User: My target is a DinB family protein. The site mixes greasy aromatic rings with acidic side chains across loops and helices, so a binder must cover the rings without stranding polar groups away from water.

Target: MYSVTMTSTERPAEDPSRPYRIEPDTRHSPQIGALLEMLAYARLTTLQAVQGLSVEQLDATPPGFRNSIGMLLAHIAAVDRVYHWLSFGGRDPFTESIPEFDPYRSGLTMGAEGEPVRGRPLAWYLDELETSRGHTLATLAQRDDAWLASRLSVPGFDFPNHHWAWFHVMEDEVSHRGQIRLLRNIVAPKPAATAE

Starting nanobody: QVQLVESGGGVVQPGRSLRLSCAASGFIDDIDAMGWYRQAPGKQRELVAYIFVLDDTTRYADSVKGRFTISRDNSKNTMYLQMNSLKPEDTAVYYCARRNMGNIFAVYWGQGTQVTVSS

Folding the sequences together gives this model.
Amino acid sequence: MYSVTMTSTERPAEDPSRPYRIEPDTRHSPQIGALLEMLAYARLTTLQAVQGLSVEQLDATPPGFRNSIGMLLAHIAAVDRVYHWLSFGGRDPFTESIPEFDPYRSGLTMGAEGEPVRGRPLAWYLDELETSRGHTLATLAQRDDAWLASRLSVPGFDFPNHHWAWFHVMEDEVSHRGQIRLLRNIVAPKPAATAE
Amino acid sequence: QVQLVESGGGVVQPGRSLRLSCAASGFIDDIDAMGWYRQAPGKQRELVAYIFVLDDTTRYADSVKGRFTISRDNSKNTMYLQMNSLKPEDTAVYYCARRNMGNIFAVYWGQGTQVTVSS
């Protein structure tokens, strides 16, 4: 959980109901704080959806699906990184060559560009998600609501504001987590129920 | 899948005009912005102009304001760039682009058309 209780060496209390409350603490502007909590909840649901998957399950593309669970996880990490560049780097990885972004292009484009994302264990994807979110937490959490209301400054993509952009990072993850759940039902079906 | 084809490039003298066209084909859904970018030799691709589909709001790079006009034809799925008072600095490959903000975020590019302004 990314809640405001996740500071330095403190461990959050084990309250299973806590993720169902958006309760930013006073360290953040109210809208920034709420957004951080929403991002954390979406991430929690992603992590729950992929527990225990093998490499073969992560790589599978059943009939009717264009992307594997692994590719969708790589994509979620890449979207976090692209909006980090759009929000804090002043550059647009969708329209510019940015060598530091190249490792994320396969995920961003869902395999149209860059090296294929295959053959990776779940831990690799979880590390990519944590790393990309770490960049976000290092910068977004230090902004305020006035910045959040302001527009992106990237030419050709300055019609959104930062609030929409980071809401969209969450929205995109939730949408792809729905796709991941559908895929999981196919590649990791539950065992047949035992009659009672 | 969207395919974009630019046309109208060429070689012209300074002060003259060209009109670029960008025809789209394929499935075109949830496009929020359309635009023109250009790339001169040794430089990064830069925005020239864009038009926001919902309300036809236009934006231009400072270097082309007052000289270039972006427009679109709703009935023909075509975007245009009218380039007046061309300068040698406008020499570049011009690309049309369409930004899809729907289910899969993407920017679709044409193959490019060369514009050369020289005496």

Where does the nanobody sit?

Advisor: Its CDRs and some framework residues meet the target loops around F94 and F157, and CDR3 also reaches the target's helical W164 and H168. Numbering is sequential along each chain, not an antibody scheme. All structures and effects of swaps here are computed, not measured.

User: Round 1 is V107→F in CDR3, where valine touches target F94. Is it predicted to bind more strongly than the start, or more weakly?

Advisor: Neither; predicted binding is equivalent. The ring also reaches target T95, to no evident benefit, so valine stays.

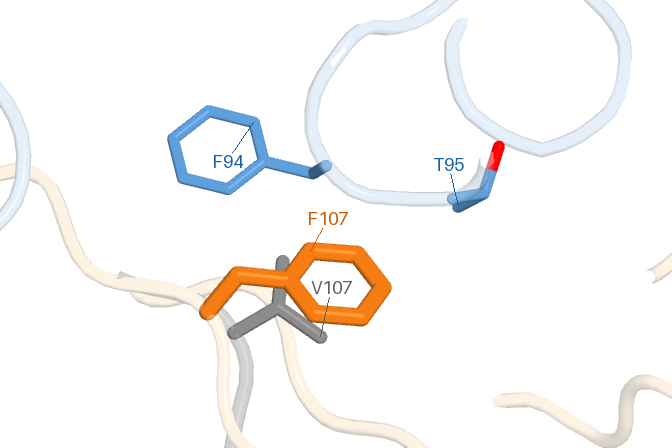
V107→F beside target F94 and T95, with the old side chain gray, the new one orange and target residues blue. The close-ups each come from a single predicted structure, whose polar contacts are dashed; some don't hold up in repeat predictions, and the text doesn't count them.

User: Binder F105 lies against target W164 and H168. Is F105→E worth synthesizing for tighter binding?

Advisor: Likely so: predicted binding improves, making this the running best. The pose shifts, and glutamate hydrogen-bonds to target Y83 and H168, despite nearby acidic D172. Binder I104 gains target F157 and F159, while binder R99 loses its salt bridge to target D92. Either the polar pairing or the repositioning could explain the gain.

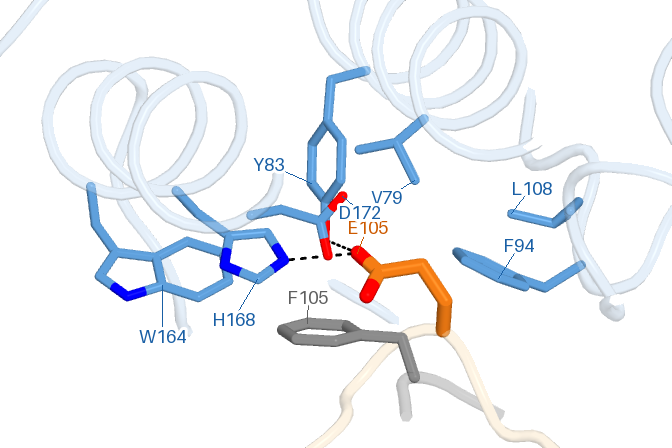
F105→E among target Y83, W164, H168 and D172.

User: I only have budget for improvements. CDR3's G102 has no steady target contact. Does G102→L qualify?

Advisor: It doesn't; predicted binding goes down, and glycine stays. Leucine finds no steady partner either. Binder R99 regains its salt bridge, but E105 loses its hydrogen bond to target Y83, suggesting an indirect effect on the loop.

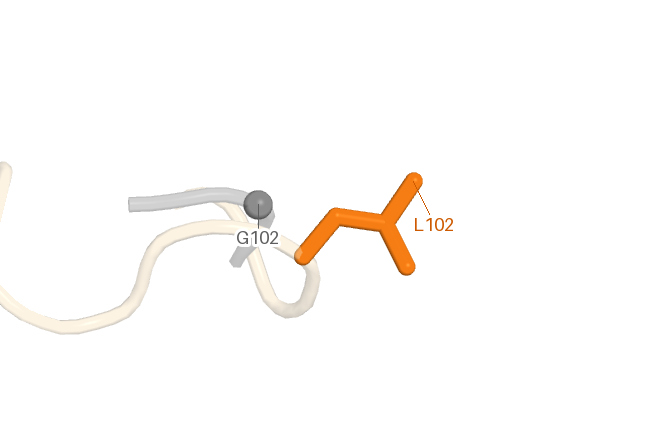
G102→L, with no target residue close enough to draw.

User: CDR2's F52 rests on target F159, and binder V107 on target F94. If I introduce F52→L and V107→F together, does binding go down?

Advisor: No, it is predicted to go up, and both carry forward. L52 keeps target F159, F107 spans target F94 and F157, and binder M101 gains a backbone hydrogen bond to target Y83. The fit around the rings may improve, but neither swap can take sole credit.

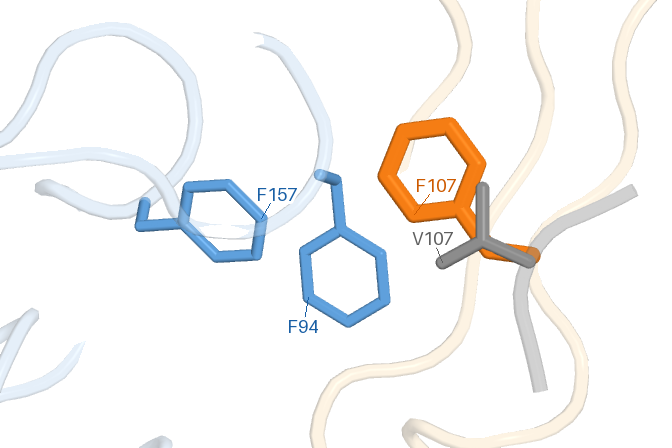
V107→F, one of the paired swaps, with target F94 and F157.

User: CDR3's M101 now touches target Y83, F157, F159, P160 and W164. Is M101→V stronger or weaker than the running best?

Advisor: Neither, as modelled, so methionine stays. Valine keeps the backbone bond and still meets target F157, F159 and W164, which apparently suffices.

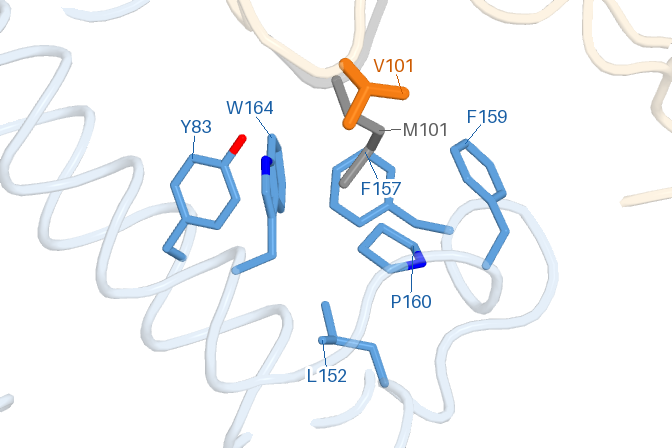
M101→V among target Y83, F157, F159, P160 and W164.

User: CDR3's R99 lies against target F157 and hydrogen-bonds to the backbone of G156. Is R99→P worth making?

Advisor: No, it is expected to bind far worse, so arginine stays. No reliable pose emerges. Proline removes arginine's reach and hydrogen-bond donors, a plausible cause.

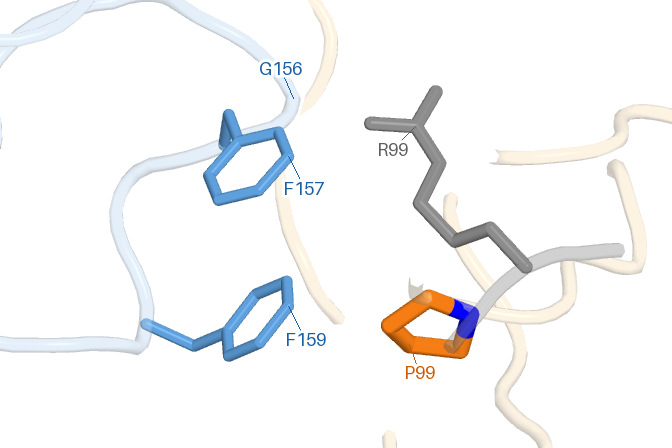
R99→P near target G156, F157 and F159.

User: CDR2's R59 forms a salt bridge with target D158 but sits near the target's like-charged R151. Does R59→K earn a place in my budget?

Advisor: It doesn't; predicted binding is flat, and arginine remains. Lysine keeps the salt bridge, so either positive side chain seems adequate.

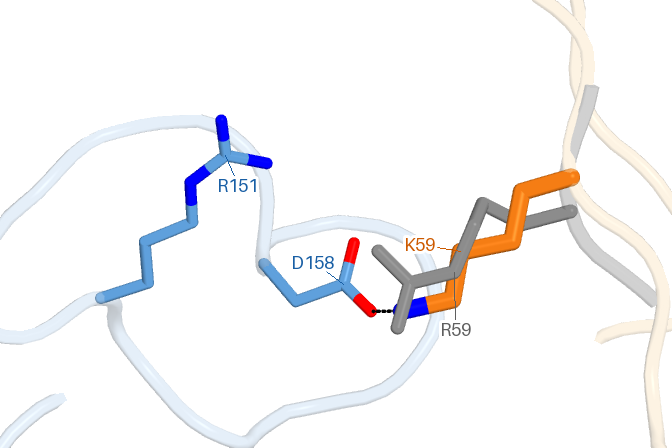
R59→K with target R151 and D158.

User: Back at binder R99, against target G156 and F157: if I introduce R99→V, does binding drop?

Advisor: Yes, the predicted drop is large, so valine is discarded. The complex cannot be placed with confidence. That points to losing arginine, beyond any backbone strain peculiar to proline.

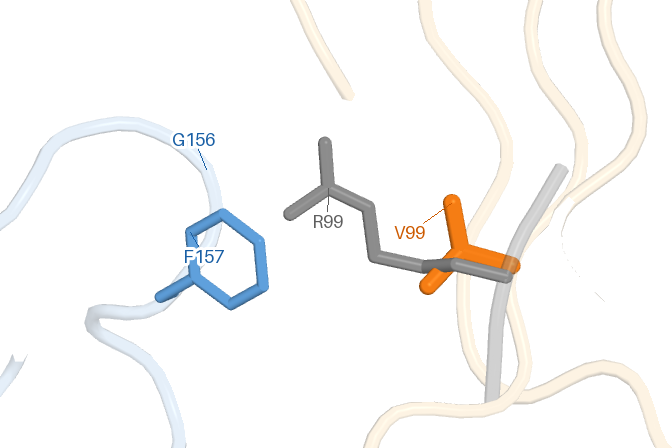
R99→V laid onto the earlier pose, beside target G156 and F157.

User: CDR1's A33 touches target F159. Which describes A33→V, stronger or weaker?

Advisor: Stronger, by prediction, and it becomes the running best. Valine meets the same ring, perhaps filling the space beside it more snugly, although binder M101 loses its backbone bond to target Y83.

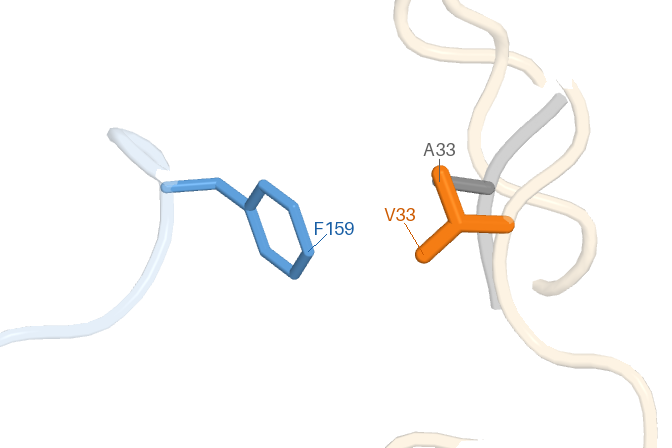
A33→V beside target F159.

User: Binder G102 now grazes target H168. Is G102→L worth synthesizing in this setting?

Advisor: Probably not; modelled binding looks unchanged, so glycine stays. Leucine's backbone hydrogen-bonds to target H168. The penalty from round 3 is absent, suggesting that it depends on the surrounding residues.

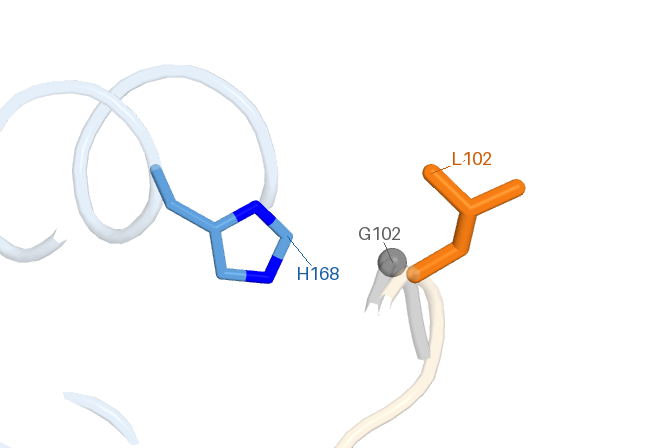
G102→L beside target H168.

User: Binder M101 contacts target F157, F159 and W164, while G102 only brushes target H168. Does M101→V with G102→L qualify as an improvement?

Advisor: It doesn't; computed binding is flat, and neither is kept. V101 gives up target F157, while L102 leans on target H168 and bonds to it through the backbone. Gains and losses may cancel.

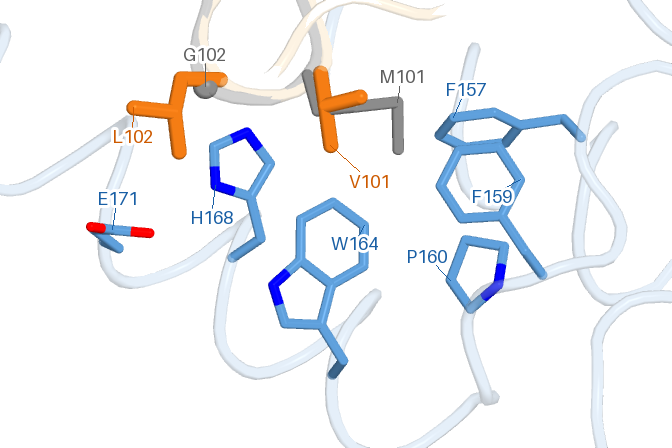
M101→V and G102→L among target F157, F159, W164 and H168.

User: Binder R59 pairs with target D158, and E105 now rests on target H75. With R59→K and E105→L, does binding go down?

Advisor: Yes, it is predicted to drop, so both are set aside. Lysine keeps the salt bridge, and leucine touches target H75, T109 and M110. Since R59→K alone is neutral in round 7, suspicion falls on losing glutamate, though this pair cannot prove it.

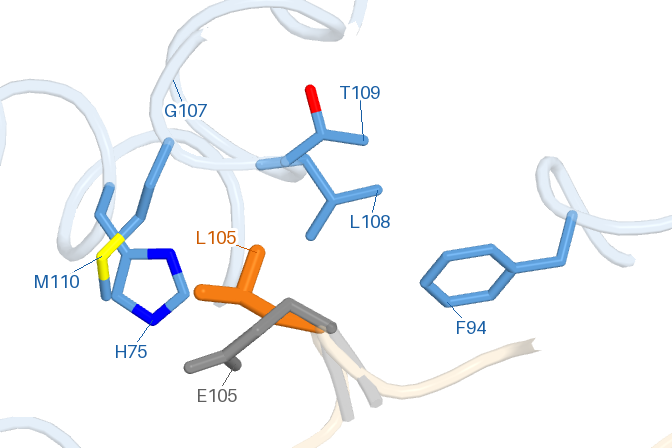
E105→L, one of the paired swaps, near target H75, T109 and M110.

User: Binder R99 now forms a salt bridge with target D92 and still lies against F157. Is R99→T stronger or weaker?

Advisor: Far weaker in the prediction, with no trustworthy pose, so arginine stays. A short polar side chain apparently replaces its length and charge no better than valine or proline does.

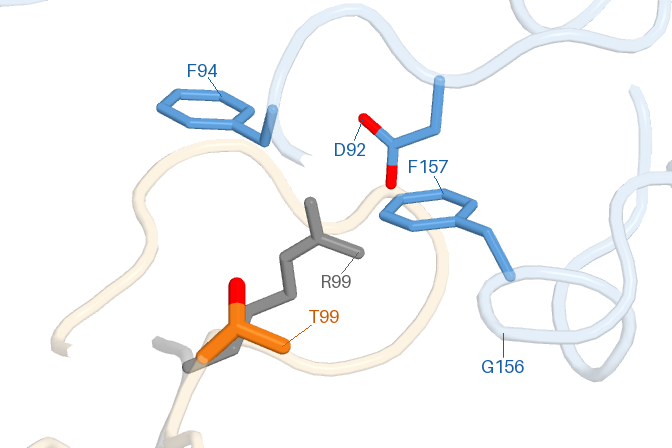
R99→T laid onto the earlier pose, with target D92, F94, G156 and F157.

User: CDR2's Y50 touches target G156 and F159 and hydrogen-bonds to D158; binder E105 touches target H75. Is Y50→M with E105→F worth making?

Advisor: No, predicted binding is far worse, and neither carries forward. M50 keeps the packing but loses the hydrogen bond, F105 adds target M110, and binder M101 loses target W164. Removing either polar group could contribute.

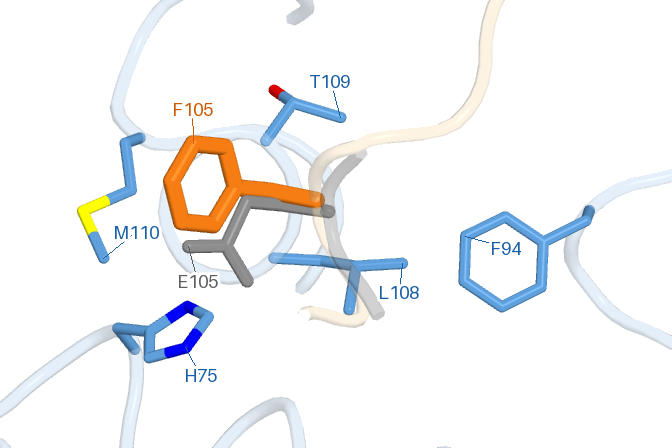
E105→F, one of the paired swaps, near target H75, F94 and M110.

User: Does E105→Y alone, at that contact with target H75, merit my budget?

Advisor: It doesn't; expected binding goes down, so glutamate stays. Tyrosine touches both target H75 and M110, so the contacts don't explain the loss. Glutamate's charge may matter.

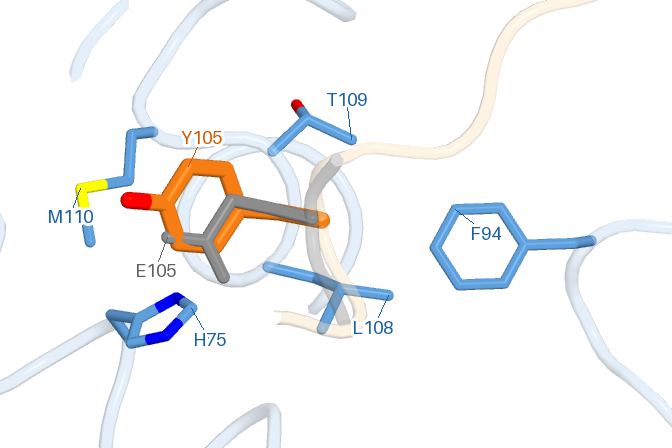
E105→Y near target H75, F94 and M110.

User: Binder Y50 bonds to target D158, and E105 meets target H75. If I introduce Y50→V and E105→N, does binding fall?

Advisor: Yes, predicted binding falls steeply, and neither is kept. V50 still touches target G156 and F159 but lacks the hydrogen bond, while N105 only skims target H75, L108 and M110. Both pairs that replace Y50 fare very poorly, hinting that tyrosine matters, though neither isolates it.

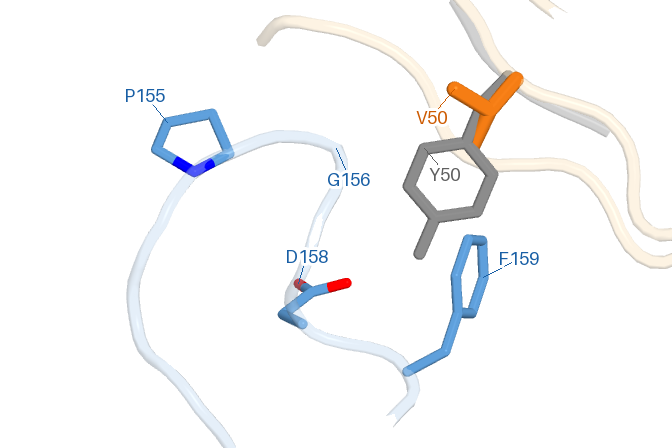
Y50→V, one of the paired swaps, with target P155, G156, D158 and F159.

User: Which design comes out best overall?

Advisor: The one carrying A33→V, F52→L, F105→E and V107→F. It is predicted to bind far better than the start, with a confidently modelled interface.

Final design: QVQLVESGGGVVQPGRSLRLSCAASGFIDDIDVMGWYRQAPGKQRELVAYILVLDDTTRYADSVKGRFTISRDNSKNTMYLQMNSLKPEDTAVYYCARRNMGNIEAFYWGQGTQVTVSS

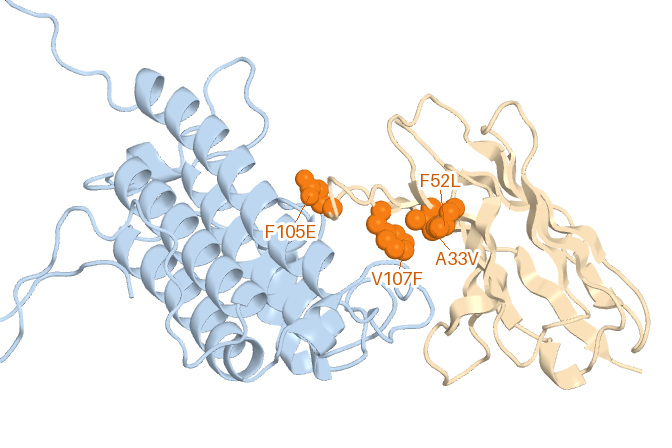
The final complex, target pale blue and binder pale orange, with side chains that differ from the start as orange spheres.

User: So what does this target want from a binder?

Advisor: The predictions favor hydrophobic cover for its rings. Binder V33 and L52 meet target F159, methionine or valine at 101 reaches target W164, and binder I104 and F107 cover target F94. In the framework, L47 meets target P155 and G156, while Y37 and W109 rest on target T95.

They also favor particular polar partners: arginine at binder 99 by target D92 and F157, arginine or lysine at 59 and probably tyrosine at 50 for target D158, and glutamate at 105 near target H75.

Avoid short, uncharged replacements for binder R99 and aromatic or greasy ones for E105, and be wary of replacing Y50. Leucine at binder 102 is neutral at best. Touching more of this target does not by itself improve predicted binding.